# A nanobody against the helical face of an ABM domain

The surface this nanobody covered, on an ABM domain-containing protein from Sordariomycetes, was mostly helix. Two stretches of the target formed it, both mixing charged side chains with nonpolar ones, with a little loop at the edges. Nothing was measured in a lab, so every structure and every effect described here was computed.

Target sequence: MSASKPELAFQVTIHLAPEDVDKFLEISRPAFERIKSEPGLTFFELYRSPEDPGALSWSEKWTESIEYILQEHVNKDYMKEYLAATEPMFTKPREVKFLNPIGPPFYYQKA

Starting nanobody: DVQLQESGGGLVQAGGSLRLSCAASGSISDFFLVGWWRQAPGKEREFVARITRRGSTRLADSVKGRFTISIDSAENTLALQMNRLKPEDTAVYYCFALGSRLYWGQGTQVTVSS

The predicted pose of the binder on its target:
Amino acid sequence: MSASKPELAFQVTIHLAPEDVDKFLEISRPAFERIKSEPGLTFFELYRSPEDPGALSWSEKWTESIEYILQEHVNKDYMKEYLAATEPMFTKPREVKFLNPIGPPFYYQKA
Amino acid sequence: DVQLQESGGGLVQAGGSLRLSCAASGSISDFFLVGWWRQAPGKEREFVARITRRGSTRLADSVKGRFTISIDSAENTLALQMNRLKPEDTAVYYCFALGSRLYWGQGTQVTVSS
């Protein structure tokens, strides 16, 4: 049987000056590389907004609880560095939605 | 390589003012942005204010109208003017600079008494 199922998804949107998007990607890259080694992370993807060139969004899926994210994950050293470096770049507060996957049949990924 | 040193912290009565300064070992105007974070005992770090190389400022909602951030190019320092201080402003204040990476000062204590 599979070791675990995703229990948590969340979506983040951040707001930057359009000319700062490249700097954000530069500064945040080490954190996005490091997070791939977290055993609880099962998915992430970053997106650009076609209508707002300074808005970036991403989705994450985890086999961990929201309590784990808020109490342990964000307090890891690399996460603290990431948050402290990037929050000052935002033109307004980040938006975060915590979500639970509904599951089949409302999940599909084509091979 | 980049060293940041805060000064100007201390004890002040509620309603009073303090001015924090941050000196940098390199040119402070060369950073992408510079600013202040603070951390009260037992609480998470809280963003306070930042100013970009282009002069754009942002302050946290909790300090808007009371705090002002500025760069003194002649002195090569970042300043945080804190007016109408409240006990809730009690914290260690950290200067930071964002360049190729994030640099931190050692922190200066601000204590606001009733």

Residues are numbered sequentially along each chain, not by an antibody scheme. At the outset, the CDRs and several framework residues gathered around target Ala84, Pro88 and Met89, while the CDRs also reached target Glu19, Asp20, Lys23 and Ile27. All mutations were in the nanobody, and each step was compared with the parent, meaning the best design up to then.

## The nonpolar contacts of CDR3 and CDR1

Step 1 was Leu98Val in CDR3, where the leucine lay against target Ile27 and Met89. The mutation was predicted to strengthen binding, and this design became the parent. Valine kept Ile27 but let go of Met89. Elsewhere, framework Trp104 gained a hydrogen bond to target Glu81, while nanobody Leu33 lost target Met89 and Trp37 lost target Glu87. The shorter side chain may have let the nanobody settle differently, though the contacts alone did not explain the gain.

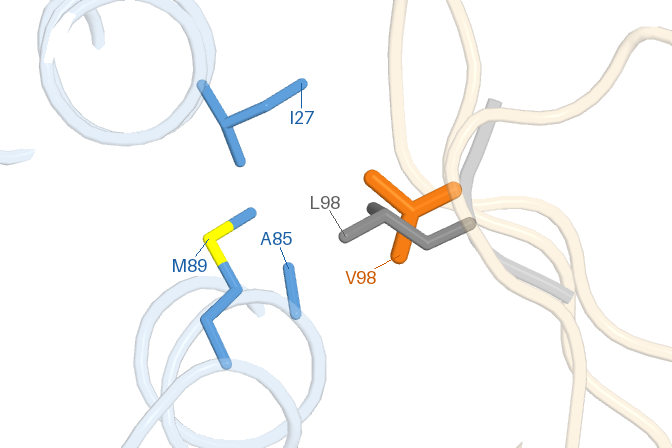
Leu98Val beside target Ile27, Ala85 and Met89, with the old side chain in gray, the new one in orange and target residues in blue. Each close-up shows one of several predicted models, with close polar atoms joined by dashes; the text counts only contacts that most of the models share.

Step 2 tried Leu33Ile in CDR1, at a residue resting on target Pro88. Predicted binding fell sharply, and no reliable bound arrangement emerged. Isoleucine branches closer to the backbone than leucine, which could have disturbed the fit, but there were no trustworthy contacts to check.

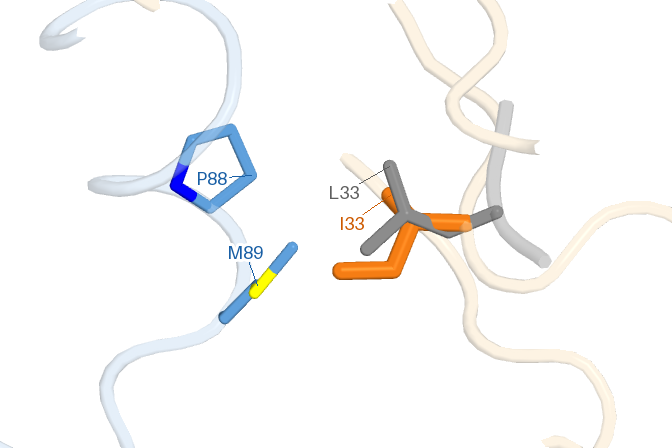
Leu33Ile with target Pro88 and Met89.

## Positions 58 and 99 and their neighbors

Step 3 paired Arg58Lys in CDR2 with Gly99Asp in CDR3. The arginine hydrogen-bonded to the backbone of target Glu87 and Phe90, and the glycine's backbone bonded to target Lys23. This variant was predicted to bind more weakly. Lys58 held only Phe90, while Asp99 formed a salt bridge with Lys23. Trading away two hydrogen bonds may have cost more than the charge pair returned.

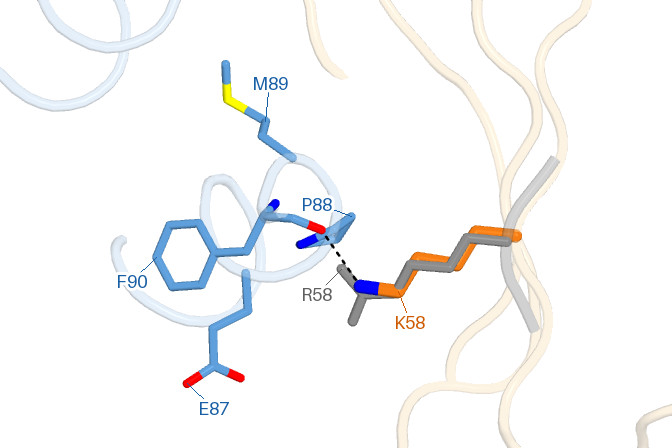
Arg58Lys near target Glu87, Pro88, Met89 and Phe90.

Step 4 combined Leu33Ile with Gly99Asp, changing the residues that met target Pro88 and Lys23, respectively. The pair was predicted to weaken binding, though less than Leu33Ile alone. Ile33 packed against target Pro88 and Met89, Asp99 paired with Lys23, and nanobody Arg54 added packing on target Glu19. Isoleucine could evidently fit here in some settings, and these added contacts gave no clear reason for the decline.

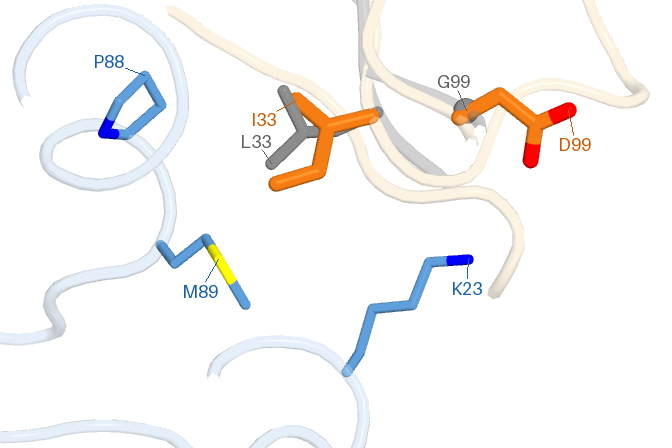
Gly99Asp and Leu33Ile with target Lys23, Pro88 and Met89.

Step 5 tested Gly99Asp by itself, at the glycine whose backbone bonded to target Lys23. Again the prediction was weaker binding. The aspartate only grazed target Lys23 and Ile27, although Arg54 once more packed on target Glu19. In this parent, aspartate seemed to give up the backbone bond without securing a dependable replacement, so the step 1 design stayed on.

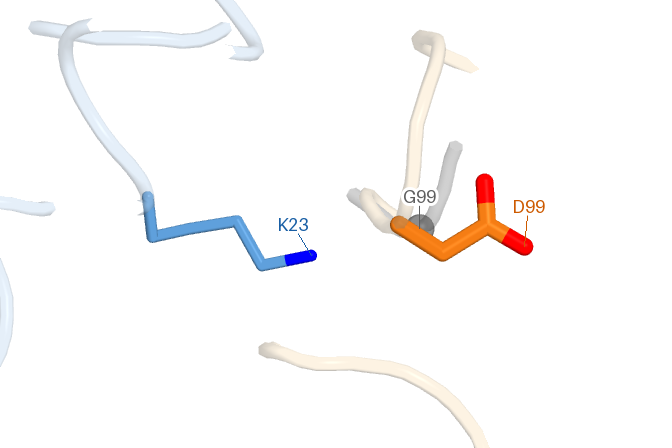
Gly99Asp next to target Lys23.

Step 6 made two CDR2 mutations, Arg53Ser and Arg58Lys. Arg53 had no lasting contact with the target, whereas Arg58 bonded to the backbone of target Glu87 and Phe90. The design was predicted to bind more tightly, and both mutations were carried forward. Lys58 kept both bonds this time, as suits a long hydrogen-bond donor facing backbone carbonyls, and Ser53 made no steady contact. With the contacts unchanged, the gain was unexplained and could not be assigned to either mutation.

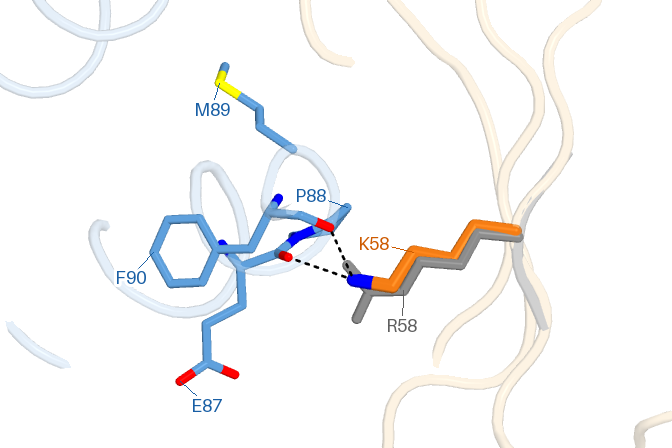
Arg58Lys alongside target Glu87, Pro88, Met89 and Phe90.

Step 7 brought in Phe32Glu, Lys58Tyr and Gly99Leu. Phe32, in CDR1, packed against target Asp20, Lys23 and Met89, while Lys58 and Gly99 made the hydrogen bonds already described. Together they were predicted to weaken binding greatly, leaving no dependable pose. An acid beside target Asp20 and Met89 was a plausible problem, but three contact points had changed at once.

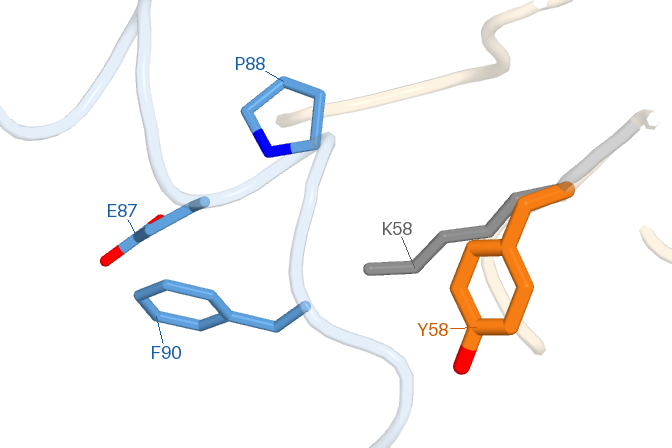
Lys58Tyr, overlaid on the parent's pose, with target Glu87, Pro88 and Phe90.

Step 8 joined Thr52Asn in CDR2 with Gly99Asp and Leu102Ile in CDR3. Thr52 had no steady target contact, Gly99 bonded to target Lys23, and Leu102 covered target Glu81, Ala84 and Ala85. Tighter binding was predicted, and the new parent took all three. Asp99 formed the salt bridge with Lys23, Ile102 covered the same residues as leucine, and Asn52 remained out of steady contact. Nanobody Phe32 also reached target Ile27.

Because Gly99Asp had accompanied weaker predicted binding three times, its value probably depended on its surroundings. The other mutations may have helped the loop present the charge, but none was isolated here.

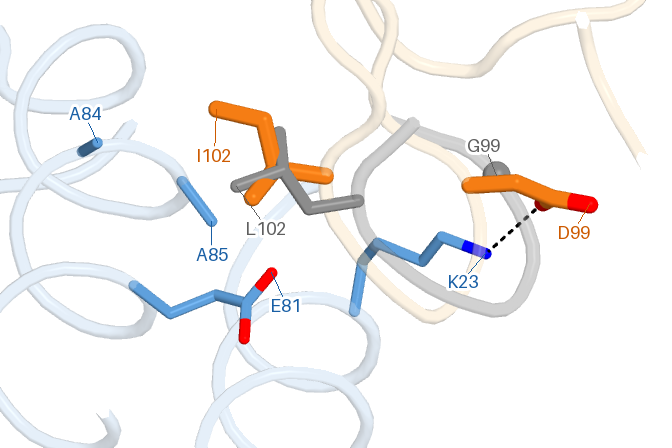
Leu102Ile and Gly99Asp with target Lys23, Glu81, Ala84 and Ala85.

## Around Pro88 and across to the Lys23 helix

Step 9 introduced Arg50Val in CDR2 and Phe96Met in CDR3. Both original residues packed on target Pro88, and the arginine also hydrogen-bonded to its backbone. The variant was predicted to bind far more weakly and could not be placed with confidence. Valine cannot supply that bond, and methionine lacks the flat aromatic face that suits a proline ring, so either loss might have mattered.

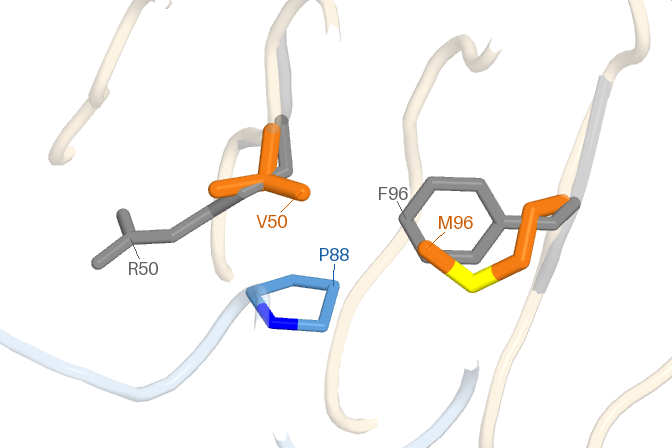
Arg50Val and Phe96Met around target Pro88, superimposed on the parent's pose.

Step 10 comprised Lys58Leu, Val98Ile and Asp99Gly. In this parent, Lys58 bonded to the backbone of target Phe90, Val98 touched target Ile27 and Ala85, and Asp99 paired with target Lys23. The set was predicted to weaken binding substantially. Leu58 merely brushed target Pro88 and Phe90, Ile98 kept valine's partners, and Gly99 regained its backbone bond. Phe32 lost target Ile27, and Arg54 lost its packing on target Glu19 and its salt bridge to Asp20. Removing polar links on both sides may have loosened the whole interface.

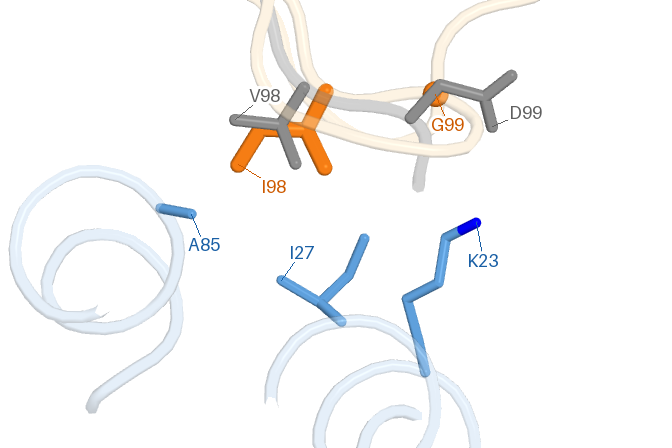
Val98Ile and Asp99Gly with target Lys23, Ile27 and Ala85.

Step 11 made Asp30Glu and Phe32Tyr in CDR1, plus Asn52Thr. Only Phe32 had steady contacts, spanning target Asp20, Lys23, Ile27 and Met89. A large drop in binding was predicted. Tyr32 retained only Lys23, Arg54 lost its packing and salt bridge with target Glu19, and Glu30 and Thr52 formed nothing lasting. Tyrosine's hydroxyl may have been hard to accommodate in this partly nonpolar spot, although the other mutations could have contributed.

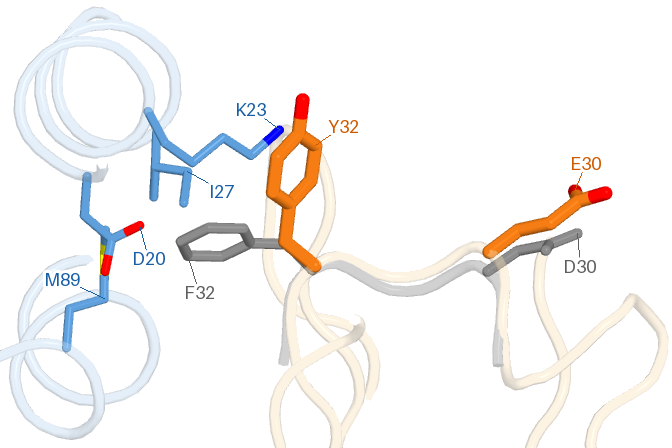
Phe32Tyr and Asp30Glu with target Asp20, Lys23, Ile27 and Met89.

Step 12 restored two starting residues through Lys58Arg and Asp99Gly, replacing the lysine bonded to target Phe90 and the aspartate paired with target Lys23. Binding was predicted to be much weaker, with no convincing pose. Arginine and glycine had both made hydrogen bonds in earlier parents, which again suggested that preferences here depended on the rest of the sequence.

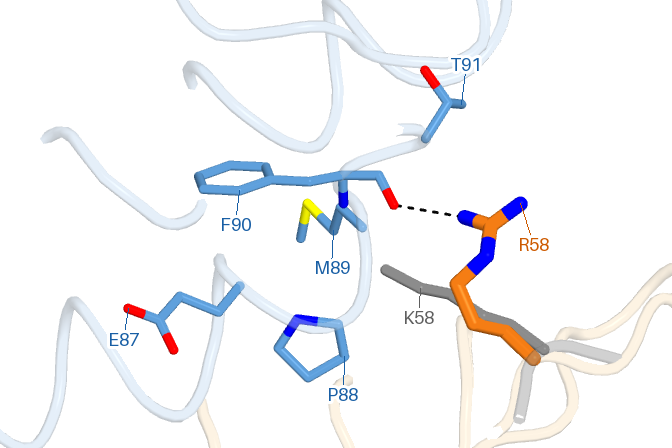
Lys58Arg near target Glu87, Pro88, Met89, Phe90 and Thr91.

## Phe32 and the two CDR2 arginines

Step 13 combined Phe32Ile, Arg54Gly and Ile102Thr. Phe32 bridged the two target stretches, Arg54 formed salt bridges with target Glu19 and Asp20, and Ile102 lay over target Glu81, Ala84 and Ala85. The trio was predicted to weaken binding severely, and its placement was uncertain. Losing a ring, a positive charge and some nonpolar surface together probably removed too much support.

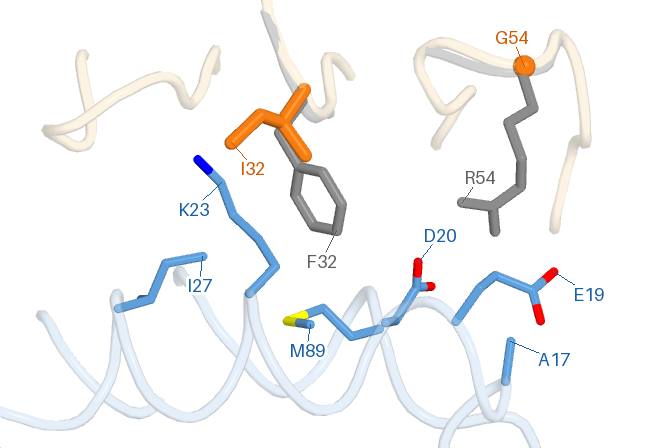
Phe32Ile and Arg54Gly, laid onto the parent's pose, with target Ala17, Glu19, Asp20, Lys23, Ile27 and Met89.

Step 14 tried Phe32Met, Leu33Phe and Arg50Tyr. Phe32 sat among target Asp20, Lys23, Ile27 and Met89, Leu33 and Arg50 both touched target Pro88, and Arg50 bonded to its backbone. This design was predicted to bind much more weakly and yielded no reliable complex. Two new rings may have crowded the proline, while methionine may have filled the space at 32 poorly.

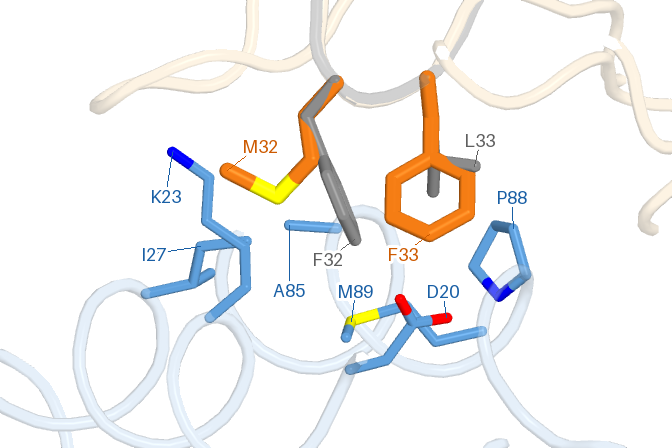
Phe32Met and Leu33Phe, placed on the parent's pose, with target Asp20, Lys23, Ile27, Ala85, Pro88 and Met89.

Step 15 paired Arg50Leu with Asp99Gln, at the residues that bonded to the backbone of target Pro88 and to the charge of target Lys23. Predicted binding weakened markedly, and no pose could be trusted. Leucine has no side-chain donor and glutamine has no charge, so the likely cost was two polar anchors.

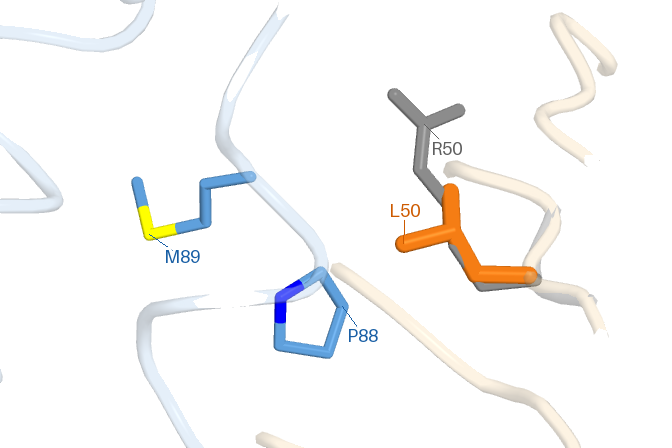
Arg50Leu, overlaid on the parent's pose, beside target Pro88 and Met89.

Step 16 made Arg54His, Phe96Ile and Asp99Ala. The old residues met target Glu19 and Asp20, Pro88, and Lys23, respectively. The prediction was for far weaker binding, without a well-defined complex. Histidine is shorter than arginine and mostly neutral, and alanine is uncharged, so the salt bridges to that helix were probably forfeited along with a ring against the proline.

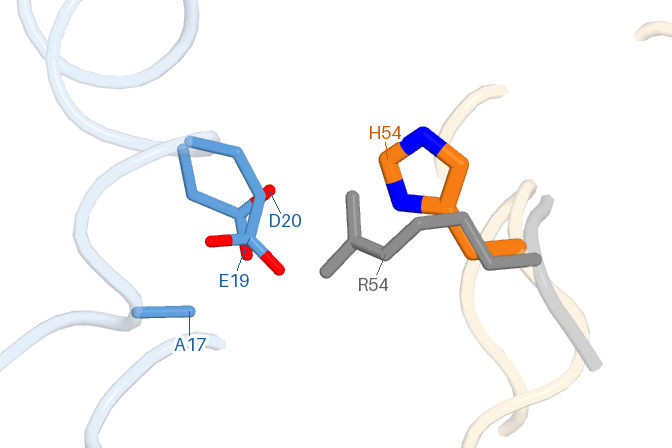
Arg54His, superimposed on the parent's pose, with target Ala17, Glu19 and Asp20.

## The base and tip of CDR3

Step 17 introduced Phe96Asp, Ser100Met and Arg101Lys. Phe96 packed on target Pro88, whereas Ser100 only skimmed target Glu26 and Ile27, and Arg101 hardly met target Glu81. These mutations were predicted to weaken binding greatly, and the nanobody found no confident placement. An acid against the nonpolar proline looked the likeliest cause, though it was not tested alone.

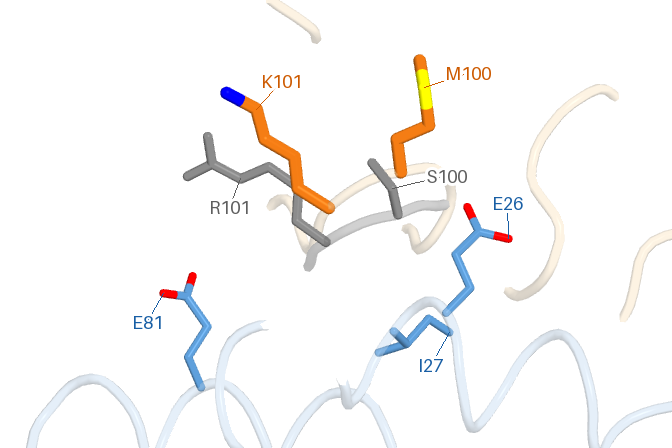
Ser100Met and Arg101Lys, laid onto the parent's pose, with target Glu26, Ile27 and Glu81.

Step 18 combined Phe32Tyr with Ser100Gly. The phenylalanine packed on target Asp20, Lys23, Ile27 and Met89, and the serine lightly touched target Glu26 and Ile27. The variant was predicted to bind far more weakly, with no credible pose. As in step 11, the hydroxyl was a suspect, but glycine could also have made CDR3 too flexible.

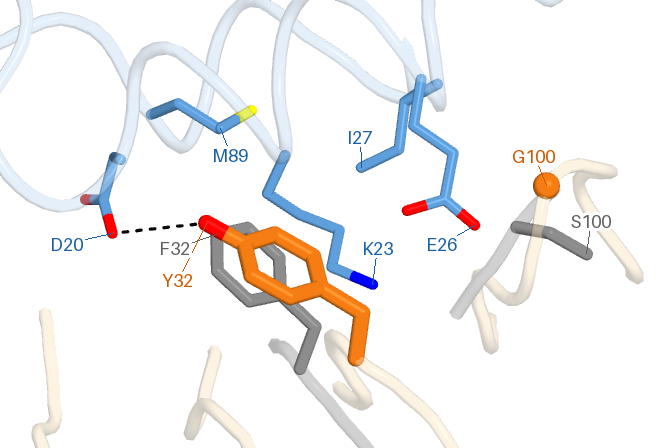
Phe32Tyr and Ser100Gly with target Asp20, Lys23, Glu26, Ile27 and Met89.

## What the predictions favored on this surface

The best design was the parent from step 8, carrying Thr52Asn, Arg53Ser, Arg58Lys, Leu98Val, Gly99Asp and Leu102Ile. It was predicted to bind far more tightly than the starting nanobody, and its modelled interface was confident.

Final nanobody: DVQLQESGGGLVQAGGSLRLSCAASGSISDFFLVGWWRQAPGKEREFVARINSRGSTKLADSVKGRFTISIDSAENTLALQMNRLKPEDTAVYYCFAVDSRIYWGQGTQVTVSS

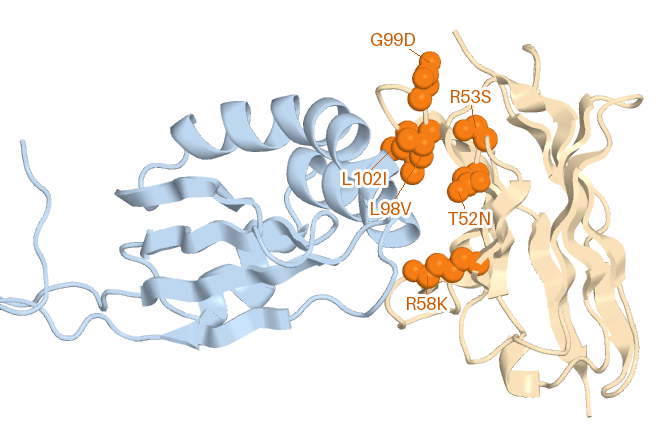
The final complex, with the target in pale blue, the nanobody in pale orange and side chains that differ from the start as orange spheres.

The predictions favored a largely nonpolar cradle for target Pro88, built from nanobody Leu33, Trp37, Phe47, Phe96 and Arg50. Phenylalanine at 32 spanned target Asp20, Lys23, Ile27 and Met89. Compact branched residues suited CDR3, with Val98 on target Ile27 and Ala85, and Ile102 joining Trp104 over target Ala84. Valine at 98 was the only gain traced to a single mutation.

Around that core, they favored donors for the target's backbone: Trp37 to Ala84, Arg45 to Lys80, Arg50 to Pro88 and Lys58 to Phe90. Complementary charges held the other helix, with Arg54 facing target Glu19 and Asp20, and Asp99 facing target Lys23. That aspartate was favored only together with the accompanying CDR2 and CDR3 mutations.

The predictions argued against replacing the rings at 32 and 96, even with tyrosine at 32, against isoleucine at 33, and against removing the positive side chains at 50, 54 and 58. Most of those warnings came from combined mutations, so they applied more firmly to the groups than to any one position.